Mutants of a minibinder against a LysM domain-containing protein

The target was a LysM domain-containing protein from Bacillales.

Target sequence: MKKFILTVSAVLFLSFGFSANAFAATYTVKSGDTLWKIAQKHKVTVNQIKSWNKLKTDVIKANQKLTISPSTSKKSAPAKSAAPQGAYKTYTVTATAYTASCKGCSGITSTGINLKKNPGAKVISVDPRVIPLGSKVYVPGYGTAIAADKGSAIKRGKIDVFFSSKSTALKWGVKKVTIKVYKK

Starting binder: DNQAAMDELIEMANNGMQDLRELEKNLKKGEGDAKDNIEQARYIIEMMRGYFKLYERHLPDDKKVMKQLKKLTKKFNKVAKKAEKAIEKVLAQ

In silico complex, binder last:
Amino acid sequence: MKKFILTVSAVLFLSFGFSANAFAATYTVKSGDTLWKIAQKHKVTVNQIKSWNKLKTDVIKANQKLTISPSTSKKSAPAKSAAPQGAYKTYTVTATAYTASCKGCSGITSTGINLKKNPGAKVISVDPRVIPLGSKVYVPGYGTAIAADKGSAIKRGKIDVFFSSKSTALKWGVKKVTIKVYKK
Amino acid sequence: DNQAAMDELIEMANNGMQDLRELEKNLKKGEGDAKDNIEQARYIIEMMRGYFKLYERHLPDDKKVMKQLKKLTKKFNKVAKKAEKAIEKVLAQ
Repeated sequence: MKKFILTVSAVLFLSFGFSANAFAATYTVKSGDTLWKIAQKHKVTVNQIKSWNKLKTDVIKANQKLTISPSTSKKSAPAKSAAPQGAYKTYTVTATAYTASCKGCSGITSTGINLKKNPGAKVISVDPRVIPLGSKVYVPGYGTAIAADKGSAIKRGKIDVFFSSKSTALKWGVKKVTIKVYKK
Repeated sequence: DNQAAMDELIEMANNGMQDLRELEKNLKKGEGDAKDNIEQARYIIEMMRGYFKLYERHLPDDKKVMKQLKKLTKKFNKVAKKAEKAIEKVLAQ
């Protein structure tokens, strides 16, 4: 485990521009593009694009050339928990993260799951007027979850994914994801 | 470490404010594509306000970090309001 962690750190030295672009593609910015739209299209993050191109800002211009590294996108999504089969609807949402012990968090979901006793639970907080409680939901980068919670700050276009630790919740950050909400 | 997390947020917010000032300027001068500038500004504001709430929820007991967060949030919101007003003027035309 320590050797594996050190190996990952050594690979990160490639990000300082050694030969990081060996398998990269060049994307030419089109009118109407944003970093978010480009990131979504190429299945990478805005921060990854900024890192690859040493961008200090999110502002881009038409005809600007951006390096996109597909190998990073493959590494970021080891999808052992494949999306469930069945009929679904898709939604693009802003996903944040919570824990059982965050400020204002009771540690018990609105459907009665005790998150302190179930640190491995795959639960999301939703707006029940958009995503019915009890729905099975696939969240890219999180996995398959149950819409088992709600919160007054979680309204249309937003979800909150549960993690057992503060550090994992902060590492999740804030991101736009396209989720699959399955029919019962 | 809490301070390391806060330092990352400060850097992110500083970059966001720089972007918002440029987008505000472009909107006021009619430079670039107005739709693109509005979308980028709204995206930055949404994401940064999300990050401020995320840190507030997960680091509430660290008084030094929370004081820094409060100051940073106020500074960012001043820049965001100017960009929002520029957006409103463009959309009202």

All structures and effects on binding described here were computed, and none was tested by experiment.

1. N15D+L59W came out far behind the starting design in the prediction. Binder N15, in helix 1, had rested on target K56, and L59, in the loop after helix 2, on target K166 and L170. The mutant could not be placed reliably, so it was unclear whether the added charge or the bulky indole was responsible.

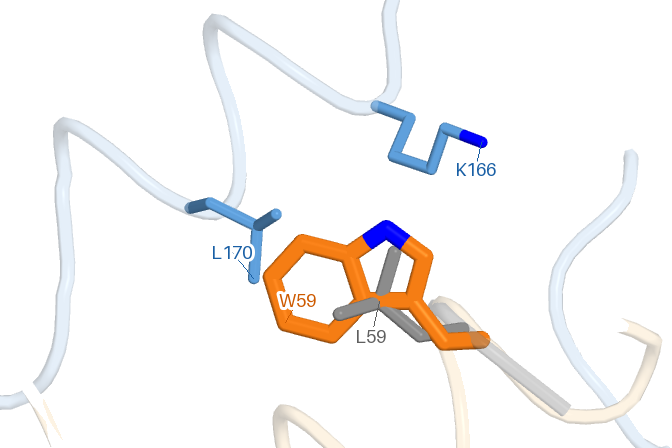
L59W laid onto the earlier pose near target K166 and L170, with the old side chain gray, the new one orange and target residues blue. These views use one predicted model apiece and draw its polar contacts as dashes; the text goes by what most predictions agree on, which may be fewer bonds.

2. Y43M+L54I ranked far lower than the starting design. In helix 2, binder Y43 had lain against target W36 and V46, and L54 against target L170, G173 and V174. No dependable pose emerged. Removing the aromatic ring or introducing a β-branched side chain may have spoiled the fit.

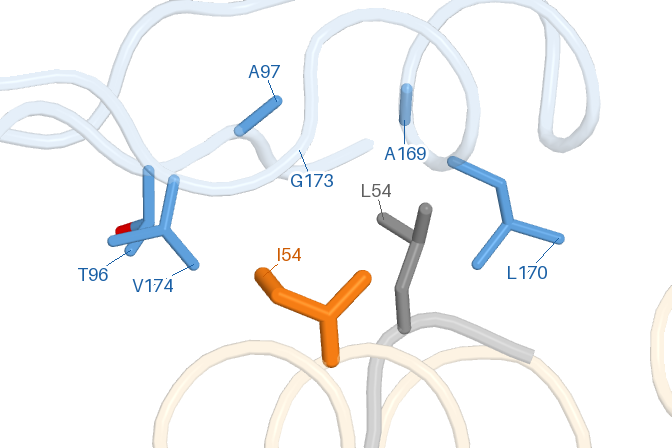
L54I with target A97, L170, G173 and V174.

3. E46L+Y51F was a much poorer predicted binder than the starting design. Binder E46 had formed a hydrogen bond to target T94 and a salt bridge to target K176, whereas leucine found no lasting partner. Binder F51 still met target G173 and V174 but lacked the hydroxyl to bond to the V174 backbone. The pose shifted, suggesting that these polar links had helped position helix 2.

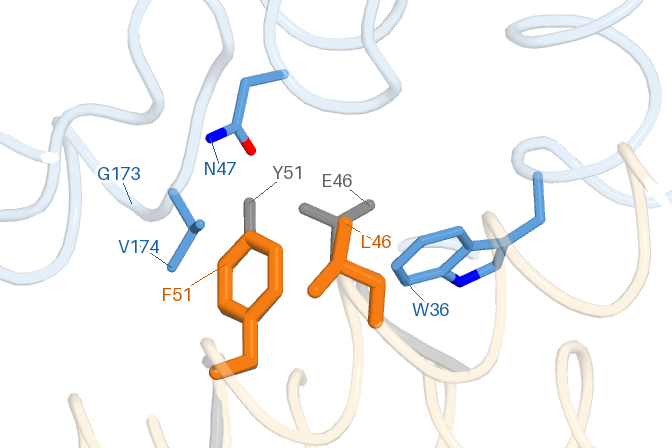
E46L+Y51F with target W36, N47, G173 and V174, the old binder laid onto the new pose.

4. E22F+I44Y+H58V gave a predicted loss, leaving the starting design as the running best. Binder H58, at the end of helix 2, had bonded to the backbone of target A97 amid target Y98, T99, C102, K166, A169 and L170. Valine reached only K166 and L170, probably underfilling this pocket. Binder Y44 touched target T34 and bonded to the target D58 backbone, F22 only grazed target V59, and binder Y51 lost its hydrogen bond.

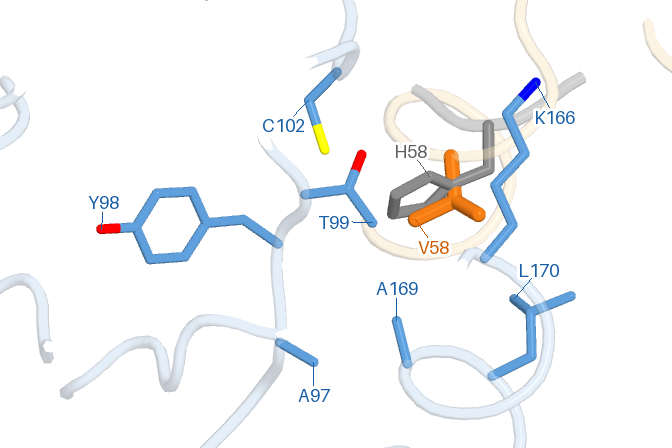
H58V among target A97, Y98, T99, C102, K166, A169 and L170.

5. M12L+N15L+H58F came out ahead in the prediction and became the running best. In a shifted pose, binder L12 packed against target W36 and V46 and made a backbone hydrogen bond to W36, where methionine had made no lasting contact. Binder position 15 moved from target K56 to D58, and F58 occupied the histidine's pocket without its hydrogen bond. Binder N2, E11 and D19 gained polar links to target K166, K50 and T34, respectively, while binder E56 lost its salt bridge to target K103. Better nonpolar packing plausibly contributed, though no single mutation could be credited.

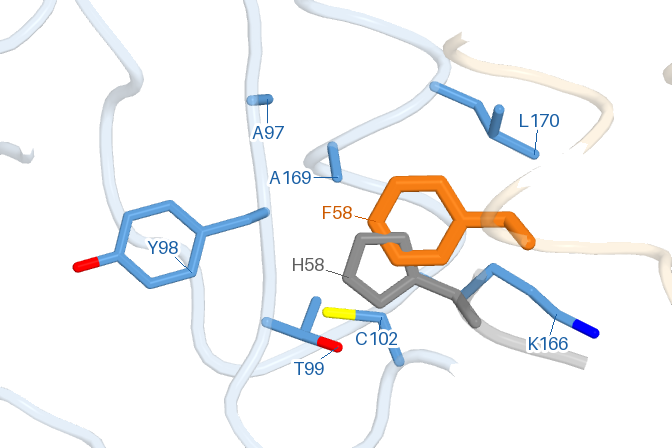
H58F among target A97, Y98, T99, K166, A169 and L170.

6. E46D+L54E ranked far below the new running best and could not be docked with confidence. The shorter aspartate may have failed to reach target T94 and K176. Glutamate at binder position 54 put a charge where leucine had covered target L170 and G173, a surface unlikely to repay the cost of burying it.

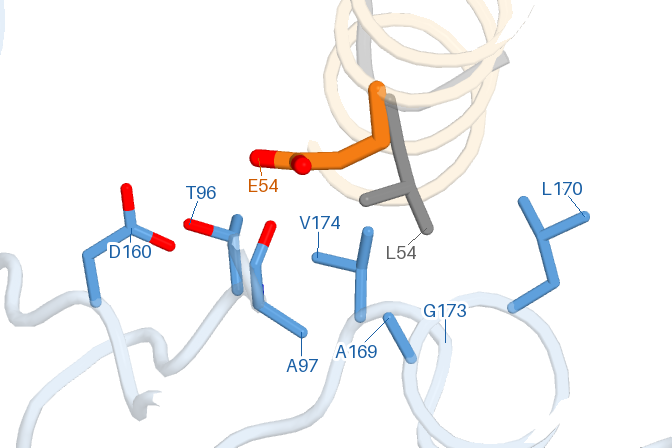
L54E laid onto the earlier pose near target A97, L170, G173 and V174.

7. L15V+E39Y+Y43M produced a large predicted loss. Binder V15 touched target L35 and K50 as well as D58, while Y39, like the glutamate before it, only brushed target Q40. Binder M43 kept target Q40 but exchanged W36 for K176, and binder L12 and D19 lost their hydrogen bonds. A looser hold around target W36 may have outweighed the added contacts.

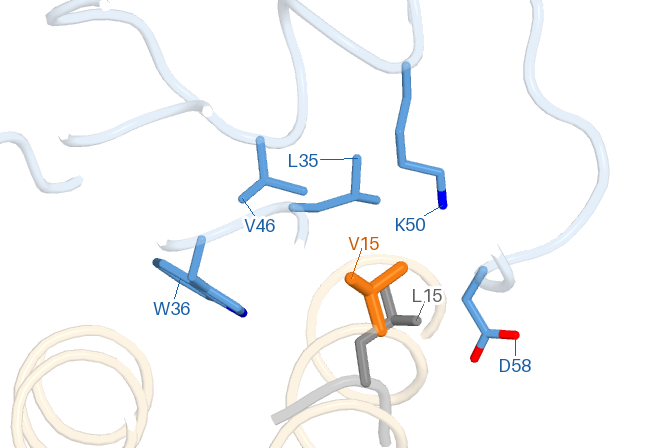
L15V with target L35, W36, V46, K50 and D58.

8. N2D+Q40N ranked higher and was carried forward. Near the start of helix 1, binder D2 turned a hydrogen bond with target K166 into a salt bridge, while N40 rested on target K37 as the glutamine had. Binder F58 added a backbone hydrogen bond to target K166, and P60 left target K103. The new charge pair seemed the likelier cause, but it was not tested alone.

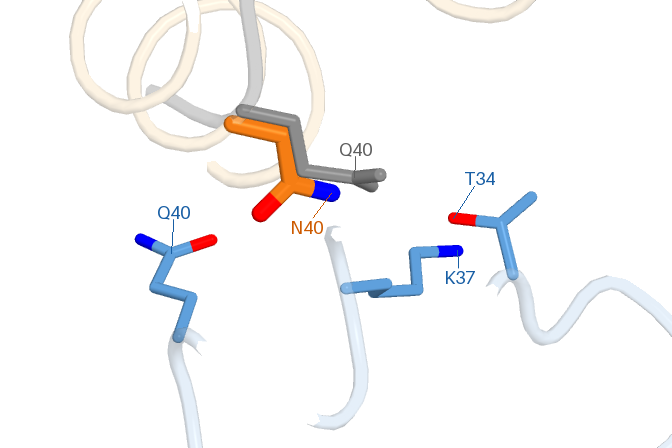
Binder Q40N beside target T34, K37 and Q40.

9. E39K+Y43R+E46D fell far behind the running best in the prediction. Binder Y43 had contacted target W36, Q40 and K176, of which arginine kept only Q40. Binder D46, one methylene shorter than glutamate, held neither target T94 nor K176, and binder K39 had no steady partner. Negative charge at position 46 apparently needed sufficient reach as well.

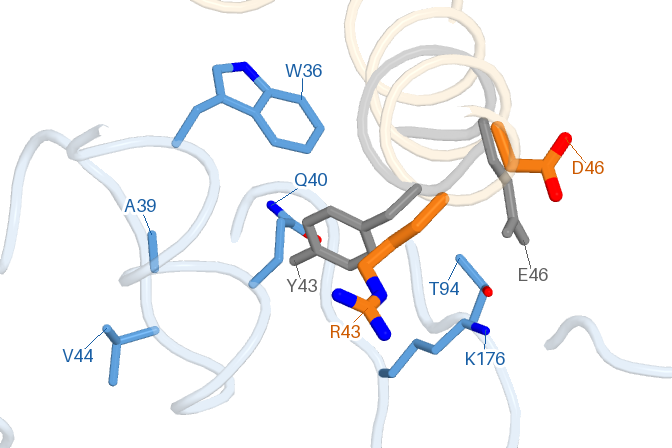
Y43R+E46D with target W36, Q40, T94 and K176.

10. I44D+F58M+L59M was a far poorer predicted binder. Binder D44 lost the isoleucine's contact with target W36, and in the shifted pose binder L12 also left W36 and E11 lost its salt bridge. Binder M58 kept the phenylalanine's neighbors but not its backbone hydrogen bond, while M59 traded a backbone bond with target K103 for a glancing contact with L170. Exposure of the target's indole probably contributed.

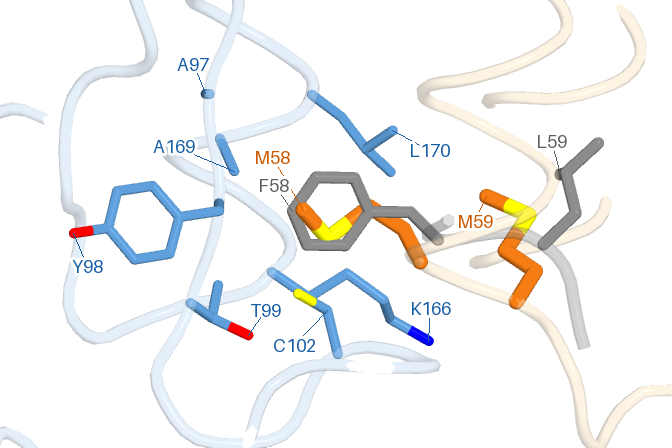
F58M+L59M with target Y98, T99, C102, K166 and L170.

11. D19I+R57W+L59Q ranked far lower, with no trustworthy pose. Binder D19 had bonded to target T34, and L59 through its backbone to target K103. Binder R57 had formed a salt bridge with target D160 and hydrogen bonds with the target backbone at A97 and K103. Neither isoleucine nor tryptophan could reproduce the charged group it replaced, which may explain the result.

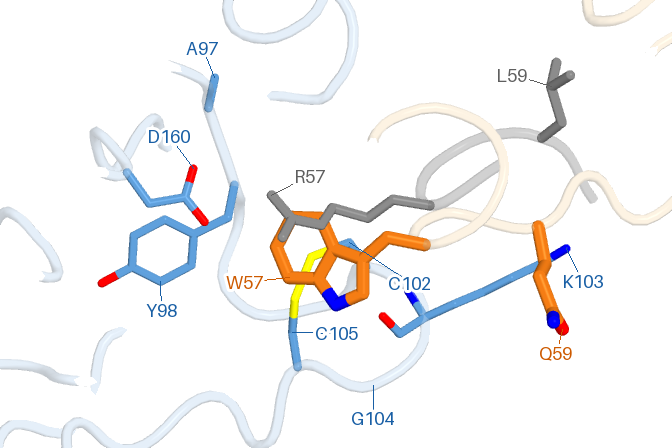
R57W+L59Q laid onto the earlier pose near target A97, K103 and D160.

12. E39Q+E46R+G50L brought a large predicted loss. Binder L50 packed against target T94 and V174, where glycine had hardly made contact, and Q39 remained marginal. However, binder R46 replaced the salt bridge to target K176 with a nearby like charge. That reversal probably outweighed both the added packing and the relief of a similar repulsion between binder K53 and target K158.

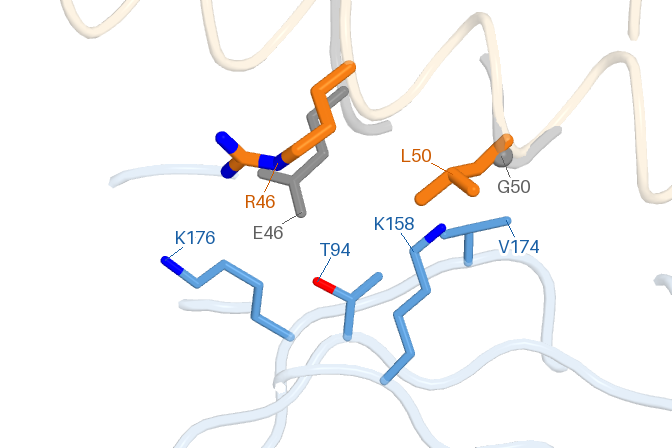
E46R+G50L with target T94, K158, V174 and K176.

13. Q18K+K25R+N26K was a better predicted binder and became the running best. These helix 1 positions made no persistent contact with the target before or after mutation. The binder gained positive charge, but the contacts did not explain the improvement.

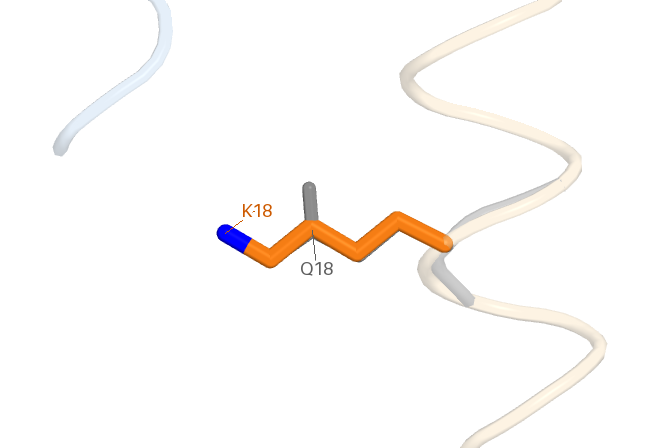
Q18K, with no target residue close enough to be drawn.

14. E11R+M47F+M48E came out far behind the new running best in the prediction. Binder R11 gave up the salt bridge to target K50. Binder M47 had spanned target W36, V174, K175 and K176, whereas the stiffer phenylalanine met only V174 and K175. Binder E48 still touched target W36, but with a charged side chain in place of a nonpolar one. Any of these changes could have contributed.

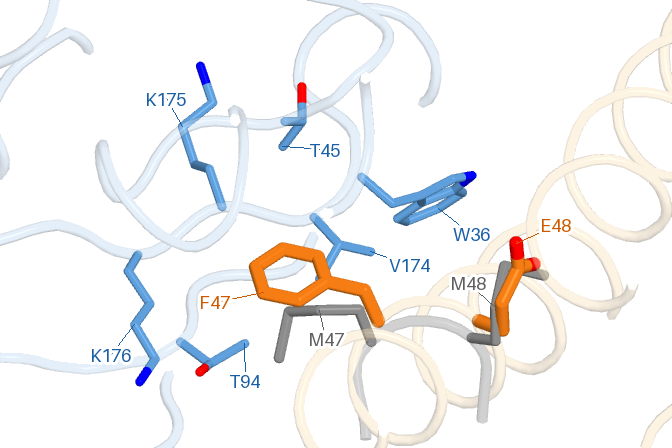
M47F+M48E with target W36, V174, K175 and K176.

15. I44P+Y51L ranked much lower than the running best. Binder P44 stayed against target W36, and L51 against target G173 and V174, but the bond to the V174 backbone disappeared, as did one between binder N40 and target Q40. Proline, which lacks an amide hydrogen, may also have destabilized helix 2.

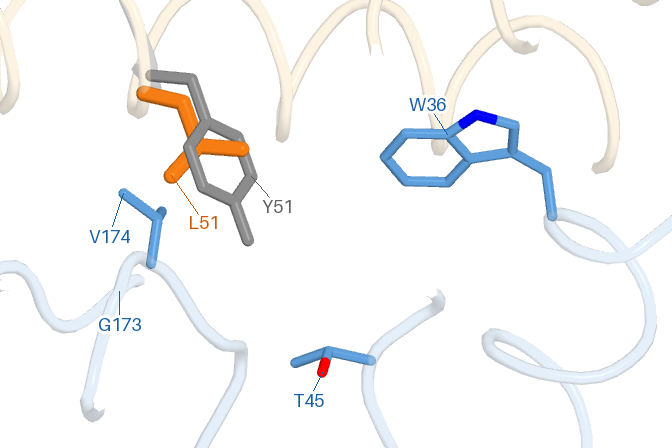
Y51L with target W36, T45, G173 and V174.

16. E11S+L54F+F58S led to a large predicted loss and left the pose uncertain. Serine could not replace the salt bridge from binder E11 to target K50, and was probably too small for the pocket around binder F58. Phenylalanine at position 54 may have crowded the leucine's site on target A97, L170, G173 and V174.

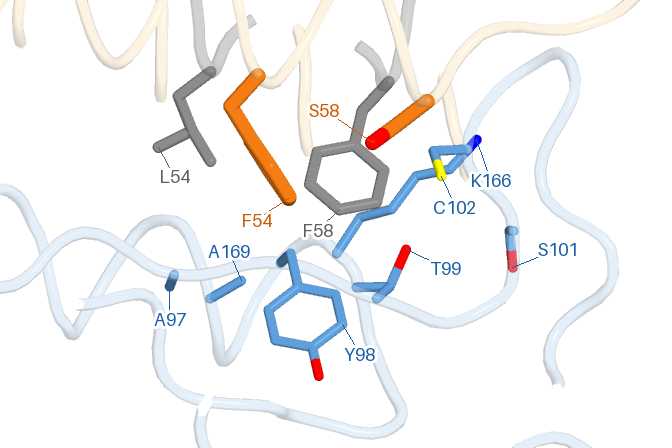
L54F+F58S with target A97, Y98, T99, K166 and A169.

17. I44V+E46R+L59F made a much poorer predicted binder. Binder V44 retained target W36, and F59 reached target K166 and L170, where leucine had lacked a stable contact. Binder R46 again faced the like charge of target K176, a likely cause, and binder N40 and F58 lost their hydrogen bonds.

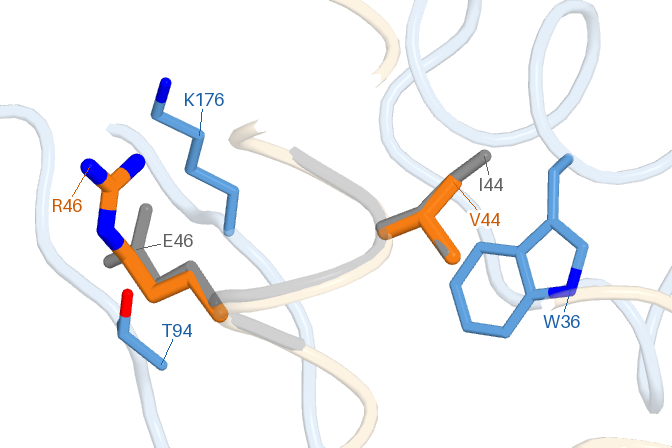
I44V+E46R with target W36, T94 and K176.

18. E11K+Y51Q ranked lower and was not kept. Binder K11 lost the salt bridge to target K50. Binder Q51 still touched target V174 but lost G173 and the backbone hydrogen bond, and binder D19 slipped off target W36. Polarity alone appeared insufficient to reproduce the tyrosine's contacts.

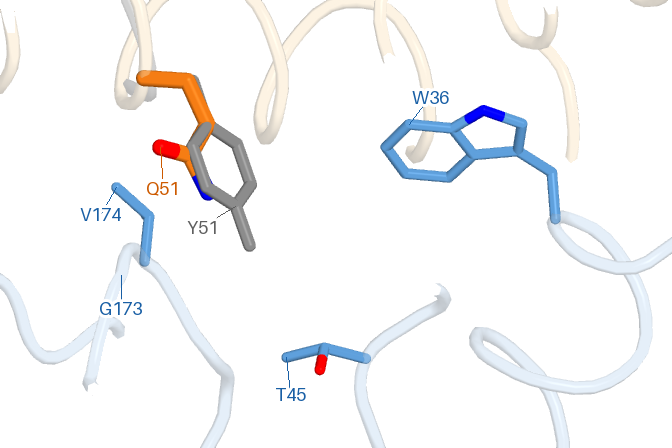
Y51Q with target W36, T45, G173 and V174.

The best design overall was mutant 13, which carried N2D+M12L+N15L+Q18K+K25R+N26K+Q40N+H58F. It ranked far higher than the starting design, and its interface was predicted with confidence.

Final binder: DDQAAMDELIELANLGMKDLRELERKLKKGEGDAKDNIENARYIIEMMRGYFKLYERFLPDDKKVMKQLKKLTKKFNKVAKKAEKAIEKVLAQ

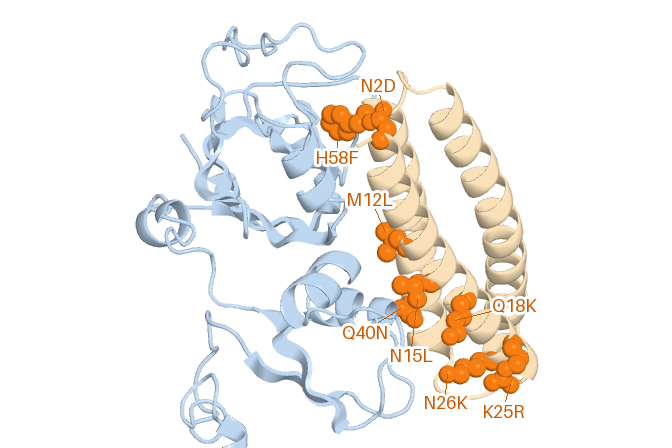
The final complex, with the target pale blue, the binder pale orange and side chains that differ from the start as orange spheres.

The predictions favored a binder that covered two largely nonpolar sites. Target W36 was surrounded by binder L12, Y43, I44, M47 and M48, with L15 nearby on target D58. At the other site, an aromatic ring at binder position 58 filled the pocket lined by target Y98, T99, C102, K166, A169 and L170, while binder L54 and Y55 also covered L170.

Around these sites, the predictions favored acidic binder residues facing target lysines: D2 toward K166, E11 toward K50, and E46 toward K176, where glutamate's length also allowed a bond to target T94. The other favored polar anchors were binder D19 for target T34, binder R57 for target D160, and binder Y51, whose ring and hydroxyl together suited target V174.

Because every mutant combined several mutations, preferences at single positions remained inferences. With that limit, the predictions favored avoiding a shorter, nonpolar or basic residue at binder position 46, a basic one at 11, a smaller or nonaromatic one at 58, charge or proline in the nonpolar cluster around target W36, and the replacements tried for binder Y43, Y51 and L54.